Mutations in a nanobody against a META domain protein

A tryptophan near the C terminus marked the binding site on the target, a META domain-containing protein from Aestuariicella. The site was otherwise mostly strands and loops.

Target sequence: MARQIIPTTCLLALVLGGGCTMKDDAQSAQTLSGVWHVDYIEGRGVIDNSPAHYQFHADNQLSGHATCNQFSGAYSVEQGEITIGELATTRKMCPPALMEQEQRLLEALKRVKRWKTDNGLMYLFDANGAELFRGGPWNK

Starting nanobody sequence: QVQLQESGGGLVQAGGSLRLSCAASGSVISKGDTTWYRQAPGKQREWVATMSDDGQTLYASSVEGRFTLSRDNAKNTVYLQMNSLKPEDTAVYYCNLFIGRDMYWGQGTQVTVSS

Folding the sequences together gives this model.
């Protein structure tokens, strides 16, 4: 079956609002949805064939793969700011390089406060605006 | 080319049980992480449970204690045993296999729990 998406034109009259379009929609919680690769952690590229990824679910649940282990936890969003709660993980042991990347990933994840999507990439930032994560969509 | 096929869904009364199966083509089920997701009408897909390649399991809080993952490597299949089913468990259940950087999905199987 072919799905037809009817393009929704912005019908808000430019005249009534002083002619400005609202751009804040691009930063709504909806832009968090999807499964995102972790390609960089604090500016360092991930190991070859890294399985690391995460997903923010609509029921305030975060889950993903931290390189060796799976993780899950709660999150909330208030006024464009993410707060990530305690993370539960599996306890598999992997070679040191994977465990080192996993530790960096989980430590950085706890500091995430803001996000941005740009040119199809997800960026996650700490409270000071420093980049913690960068990556593209998973199997798009 | 990995293909996944879910089975075992159906209609069941509240308090009943079902066992879902996720069978993979080829001998790949133990090489990756297997995750069950579910999606109720009009809702976003939500995570249910994951089995890592070494057999460790993690469950969403809404299903922990009621749902159990298991795996039969000889049959290349992961199972989701669902006990004490509730109407809110009604959804299409999807199996996902994650190997390296590749993610594979099944077609889904309907679970309907009547009150």
């Amino acid at each position: 079956m072919a799905r037809q998406i009817i393009p929704t034109t912005c019908l808000l009259a430019l005249v009534l609002g002083g002619g400005c379009t609202m751009k804040d929609d691009a930063q709504s919680a909806q832009t968090l949805s999807g499964v995102w690769h972790v390609d960089y952690i604090e500016g360092r590229g991930v190991i070859d064939n890294s399985p690391a990824h995460y997903q923010f679910h609509a029921d305030n649940q975060l889950s993903g793969h931290a390189t060796c282990n799976q993780f899950s936890g709660a999150y909330s969003v208030e006024q464009g700011e993410i707060t990530i709660g305690e993370l539960a993980t599996t306890r598999k042991m992997c070679p040191p390089a994977l465990m080192e990347q996993e530790q960096r990933l989980l430590e950085a994840l706890k500091r995430v406060k803001r996000w941005k999507t740009d040119n199809g990439l997800m960026y996650l930032f700490d409270a000071n605006g420093a980049e913690l994560f960068r990556g593209g969509p998973w199997n798009k | 080319q990995v293909q996944l096929q879910e089975s075992g869904g159906g209609l069941v009364q509240a308090g009943g049980s079902l066992r879902l199966s996720c069978a993979a083509s080829g001998s790949v089920i133990s090489k990756g992480d297997t995750t069950w997701y579910r999606q109720a009408p009009g809702k976003q897909r939500e995570w249910v449970a994951t089995m890592s390649d070494d057999g460790q399991t993690l469950y969403a809080s809404s299903v922990e204690g009621r749902f159990t993952l298991s795996r039969d490597n000889a049959k290349n299949t992961v199972y989701l045993q669902m006990n004490s089913l509730k109407p809110e468990d009604t959804a299409v259940y999807y199996c996902n296999l994650f190997i390296g950087r590749d993610m594979y999905w099944g077609q889904g199987t309907q679970v309907t729990v009547s009150s």

All structures and outcomes reflected a prediction model's view of the interface, and none was measured. Each variant was made from the reference, the best design so far, and replaced it only if predicted to bind better. Mutations always refer to the nanobody, whose numbering is sequential rather than an antibody scheme.

The first variant was T50R+F98M. In CDR2, T50 had rested against target Q70, while F98 in CDR3 had covered target P51, H53, H65 and W138. Swapping in the pair left a weaker predicted binder. No reliable pose emerged. The long arginine may have crowded the interface, but the two mutations could not be separated.

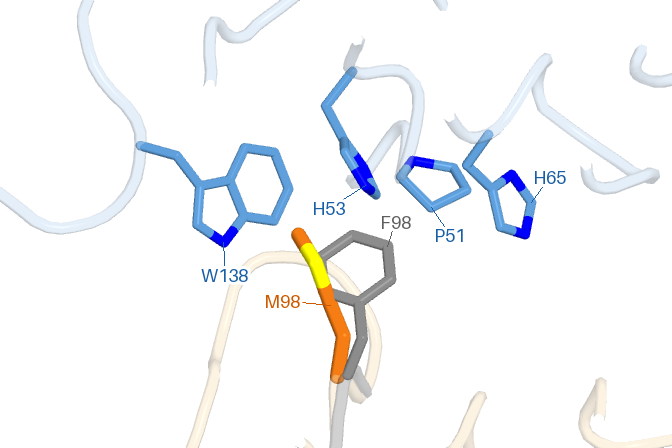
F98M overlaid on the earlier pose near target P51, H53, H65 and W138, with the old side chain gray, the new one orange and target residues blue. Only one of the repeated predictions is pictured each time, with dashes for its possible hydrogen bonds; the discussion ignores those that don't recur across predictions.

L58N replaced a CDR2 leucine that had lain across target Q70, F71 and T90. According to the model, it likely diminished binding. The complex could not be placed with confidence, perhaps because a polar amide was a poor substitute for the leucine's hydrocarbon surface.

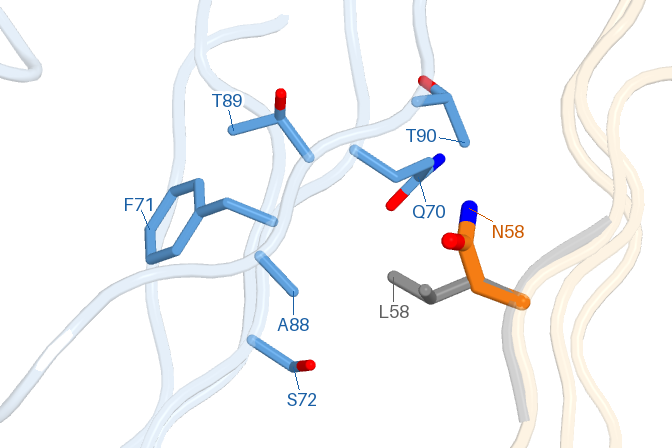
L58N overlaid on the earlier pose near target Q70, F71 and T90.

D33S+F98P changed D33 in CDR1, which had hydrogen-bonded to target H65 and Q70, and F98, which had spanned target P51, H53, H65 and W138. The nanobody was predicted to be about as sticky as before, and the reference stood. S33 kept the bond to Q70, while P98 touched only target H53. New contacts from nanobody W47 and R101 may have offset the losses.

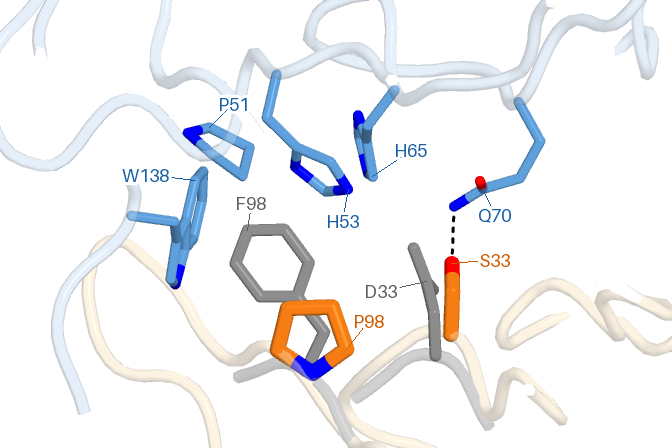
D33S+F98P with target P51, H53, H65, Q70 and W138.

L58F put an aromatic ring in place of the leucine on target Q70, F71 and T90. The swap gave a weaker predicted binder, with no dependable pose. Since asparagine had also fared poorly, this position seemed to need leucine's shape as well as its hydrophobicity.

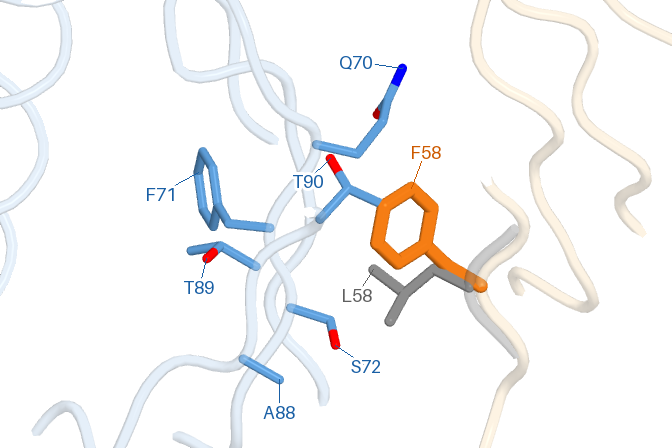
L58F overlaid on the earlier pose near target Q70, F71 and T90.

F98L removed the ring that had met target P51, H53, H65 and W138. The model indicated greatly enhanced binding, and this variant became the reference. L98 touched H65 and W138, while nanobody W47 reached target S63 and the backbone of nanobody S61 bonded to target Q61. The smaller side chain may have let the framework settle against the target's strands.

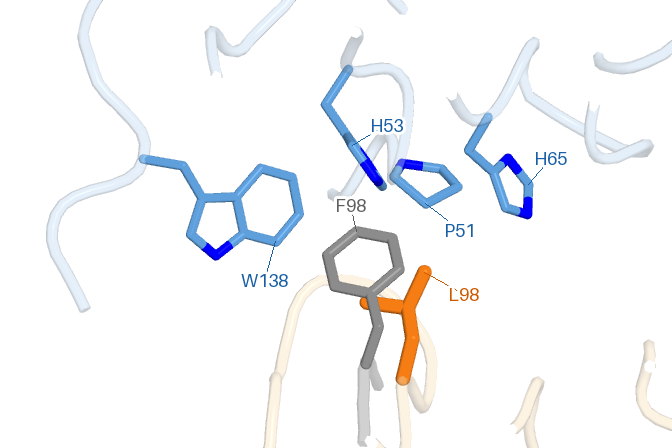
F98L with target P51, H53, H65 and W138.

Q56K altered a CDR2 glutamine that had leaned on target T90 and R91 and hydrogen-bonded to the R91 backbone. It rendered the nanobody far less sticky in the prediction. No credible pose remained, plausibly because the amide was lost and a positive charge was brought close to target R91 and K92.

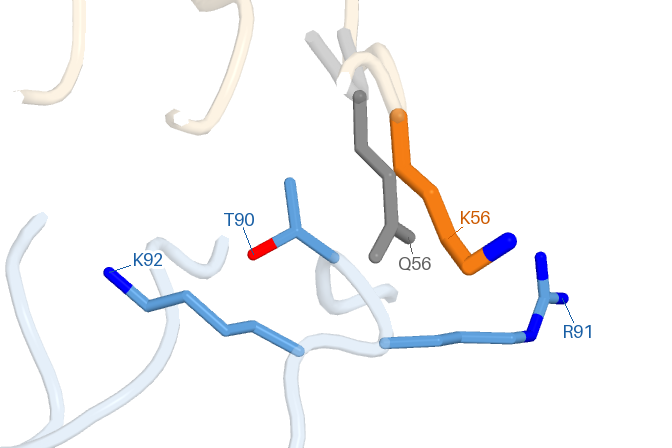
Q56K with target T90, R91 and K92.

T50S+D54E changed the CDR2 residues resting on target Q70 and K92, respectively. The exchange left a weaker computed binder. S50 hydrogen-bonded to Q70 and E54 still touched K92, while nanobody D33 lost its bond to Q70 and nanobody Q56 gained one to the K92 backbone. These trades did not clearly explain the decline.

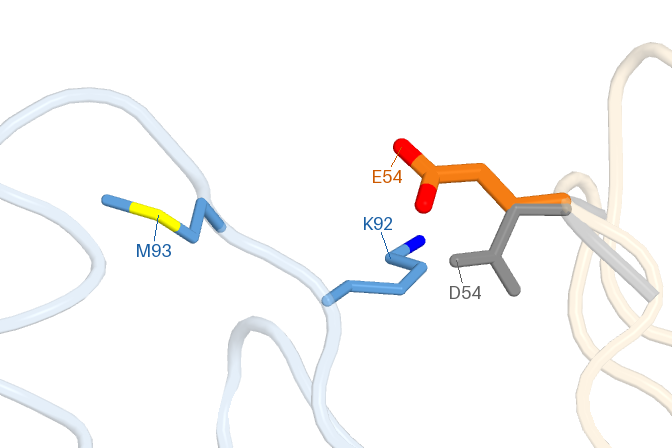
D54E with target K92 and M93.

In D54S+Y59F+G100L, D54 had lain against target K92, Y59 had made no lasting contact, and G100 in CDR3 had grazed target N49 and P51. By the model's account, binding fell sharply. S54 only brushed K92, F59 remained unengaged, and L100 hardly reached P51. Replacing glycine may have strained the loop, although no mutation was tested alone.

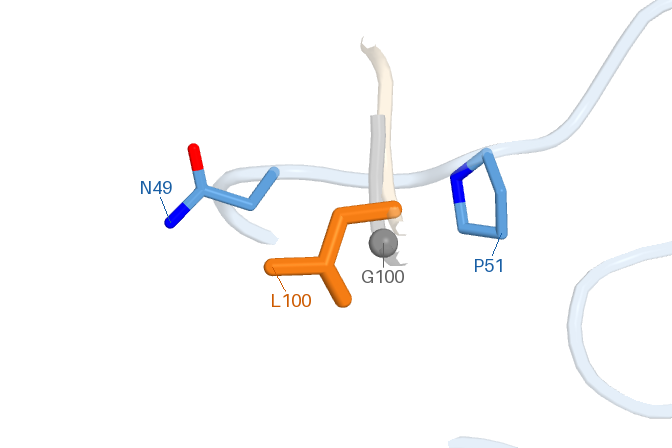
G100L with target N49 and P51.

S52T+D53Y changed a CDR2 serine that had skimmed target T90 and K92 and an aspartate that had formed a salt bridge with K92. The pair made the nanobody stickier in the prediction and joined F98L in the reference. T52 sat against T90 and K92, and Y53 against K92. Nanobody D33 took over the salt bridge, giving up its bonds to target H65 and Q70, and nanobody E46 no longer lay near the like-charged target D59. Closer packing and less repulsion may both have helped.

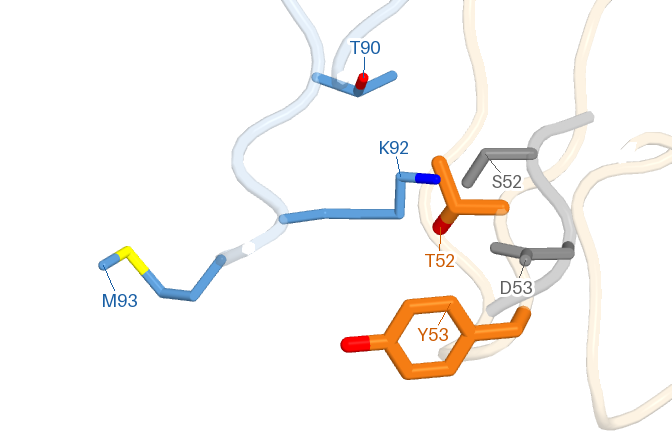
S52T+D53Y with target T90, K92 and M93.

T52S+Y53A+R101L trimmed those CDR2 residues on target T90 and K92 and replaced a CDR3 arginine that had touched target N49 and bonded to the backbone of target D48. Swapping in all three produced a stronger predicted binder, which became the reference. S52 kept T90, and A53 scarcely met K92. L101 retained a backbone bond to N49 and nestled against target I47, P51 and L98. Covering this nonpolar patch was a plausible source of the gain, though R101L was not isolated.

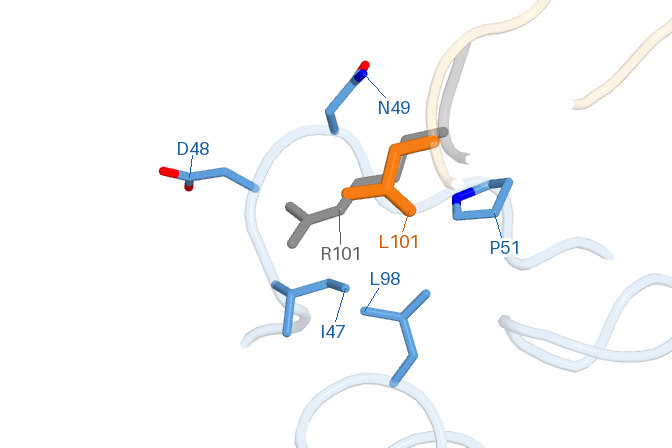
R101L with target I47, D48, N49, P51 and L98.

In S52A+D54G+Y59H, S52 had touched target T90, D54 had brushed target R91 and K92, and the Y59 backbone had bonded to target Q61. The model suggested little effect on binding, so the reference was kept. A52 still met T90, G54 had no persistent partner, and H59 only grazed Q61. The original side chains probably contributed little here.

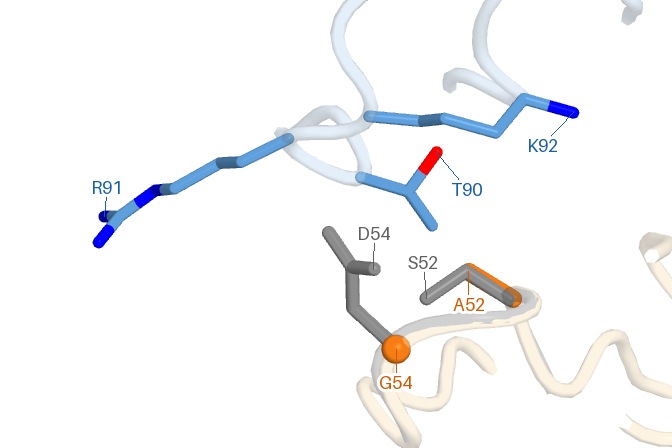
S52A+D54G with target T90, R91 and K92.

L98Y restored a ring where the leucine now lay against target P51 and H65. The nanobody was computed to be less sticky. Y98 kept both partners, and nanobody T35 and T50 gained bonds to target Q70, but nanobody W47 left Q70 and nanobody L58 left target T89. As with phenylalanine, aromatic bulk may have shifted the rest of the interface.

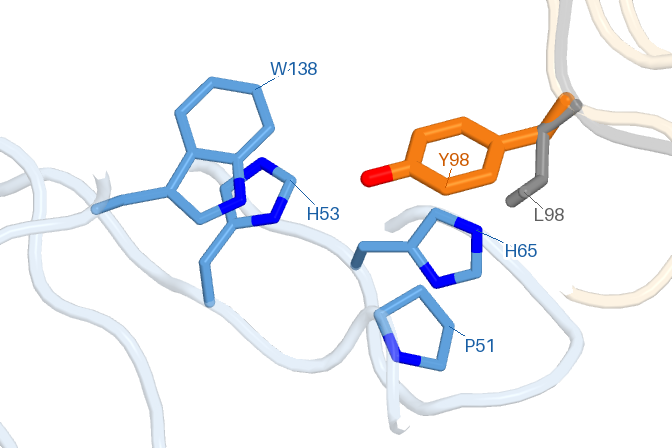
L98Y with target P51, H53, H65 and W138.

T50S+L58V shortened T50, on target Q70, and L58, which by then spanned target Q70, F71, A88, T89 and T90. The swap left a much weaker predicted binder without a trustworthy pose. An earlier variant with T50S had kept its pose, so suspicion fell on the valine, which may have been too short to bridge this surface.

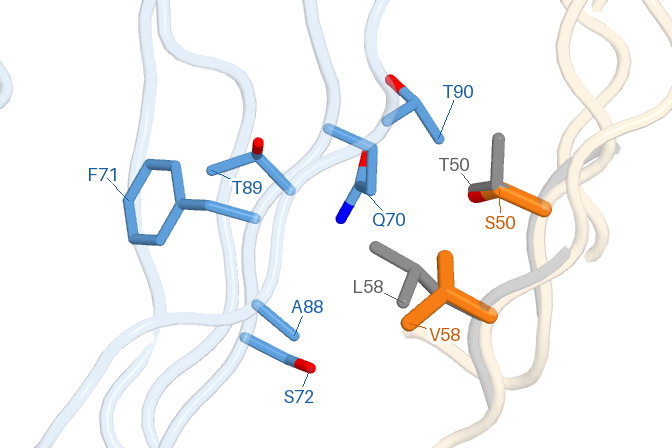
T50S+L58V overlaid on the earlier pose near target Q70, F71, A88, T89 and T90.

In T50V+D54V+L101F, T50 had contacted target Q70, D54 had skimmed target R91 and K92, and L101 had covered target I47, P51 and L98. The model pointed to greatly diminished binding and settled on no convincing pose. The ring may have overfilled the patch, or the valines may have suited their polar neighbours poorly.

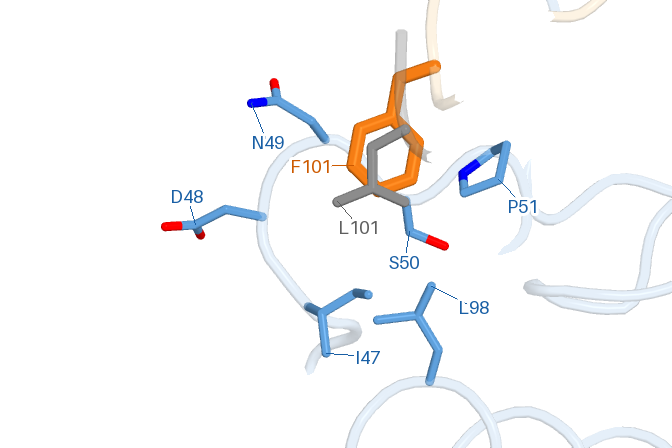
L101F with target I47, N49, P51 and L98.

D33T+L98V changed the aspartate paired with target K92 and the leucine on target P51 and H65. It rendered the nanobody far less sticky in the prediction, and the pose became uncertain. Threonine could not supply the charge and valine had less reach, so either might have been responsible.

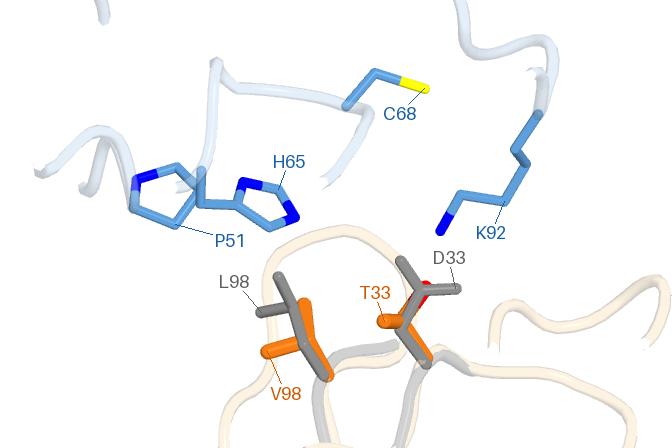
D33T+L98V overlaid on the earlier pose near target P51, H65 and K92.

The best design overall carried D53A+F98L+R101L relative to the start. It had a confidently modelled interface and was predicted to bind far better.

Final nanobody sequence: QVQLQESGGGLVQAGGSLRLSCAASGSVISKGDTTWYRQAPGKQREWVATMSADGQTLYASSVEGRFTLSRDNAKNTVYLQMNSLKPEDTAVYYCNLLIGLDMYWGQGTQVTVSS

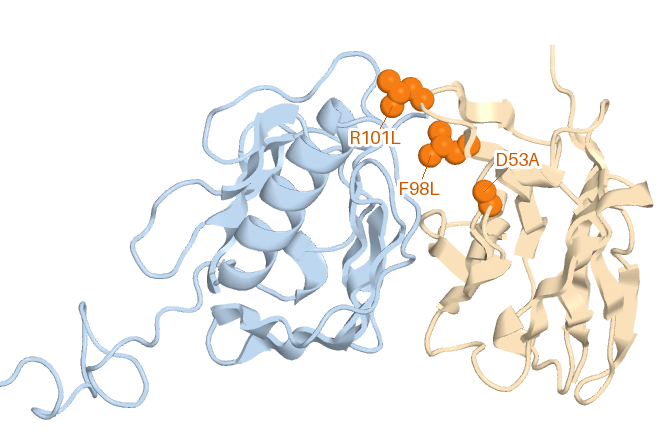
The final complex, with the target pale blue, the nanobody pale orange and side chains differing from the start as orange spheres.

The predictions favored medium-sized aliphatic side chains on this target: leucine at nanobody position 58, across target Q70, F71 and A88 to T90; at 98, against target P51 and H65; and, less certainly, at 101, on target I47, P51 and L98. They also favored Q56 bonding to the target R91 backbone, and the best design paired D33 with target K92 and kept T50 on target Q70. Nanobody Y37, R45, M103 and W105 surrounded target W138, and W47 lay on the strands, but these were never varied. Nanobody positions 52 to 54 accepted small residues in some combinations.

The predictions disfavored aromatic rings at nanobody positions 58 and 98, asparagine at 58 and lysine at 56. Valine at 58 or 98, phenylalanine at 101, leucine at 100 and replacements of T50 also appeared in poorer variants, though only alongside other mutations.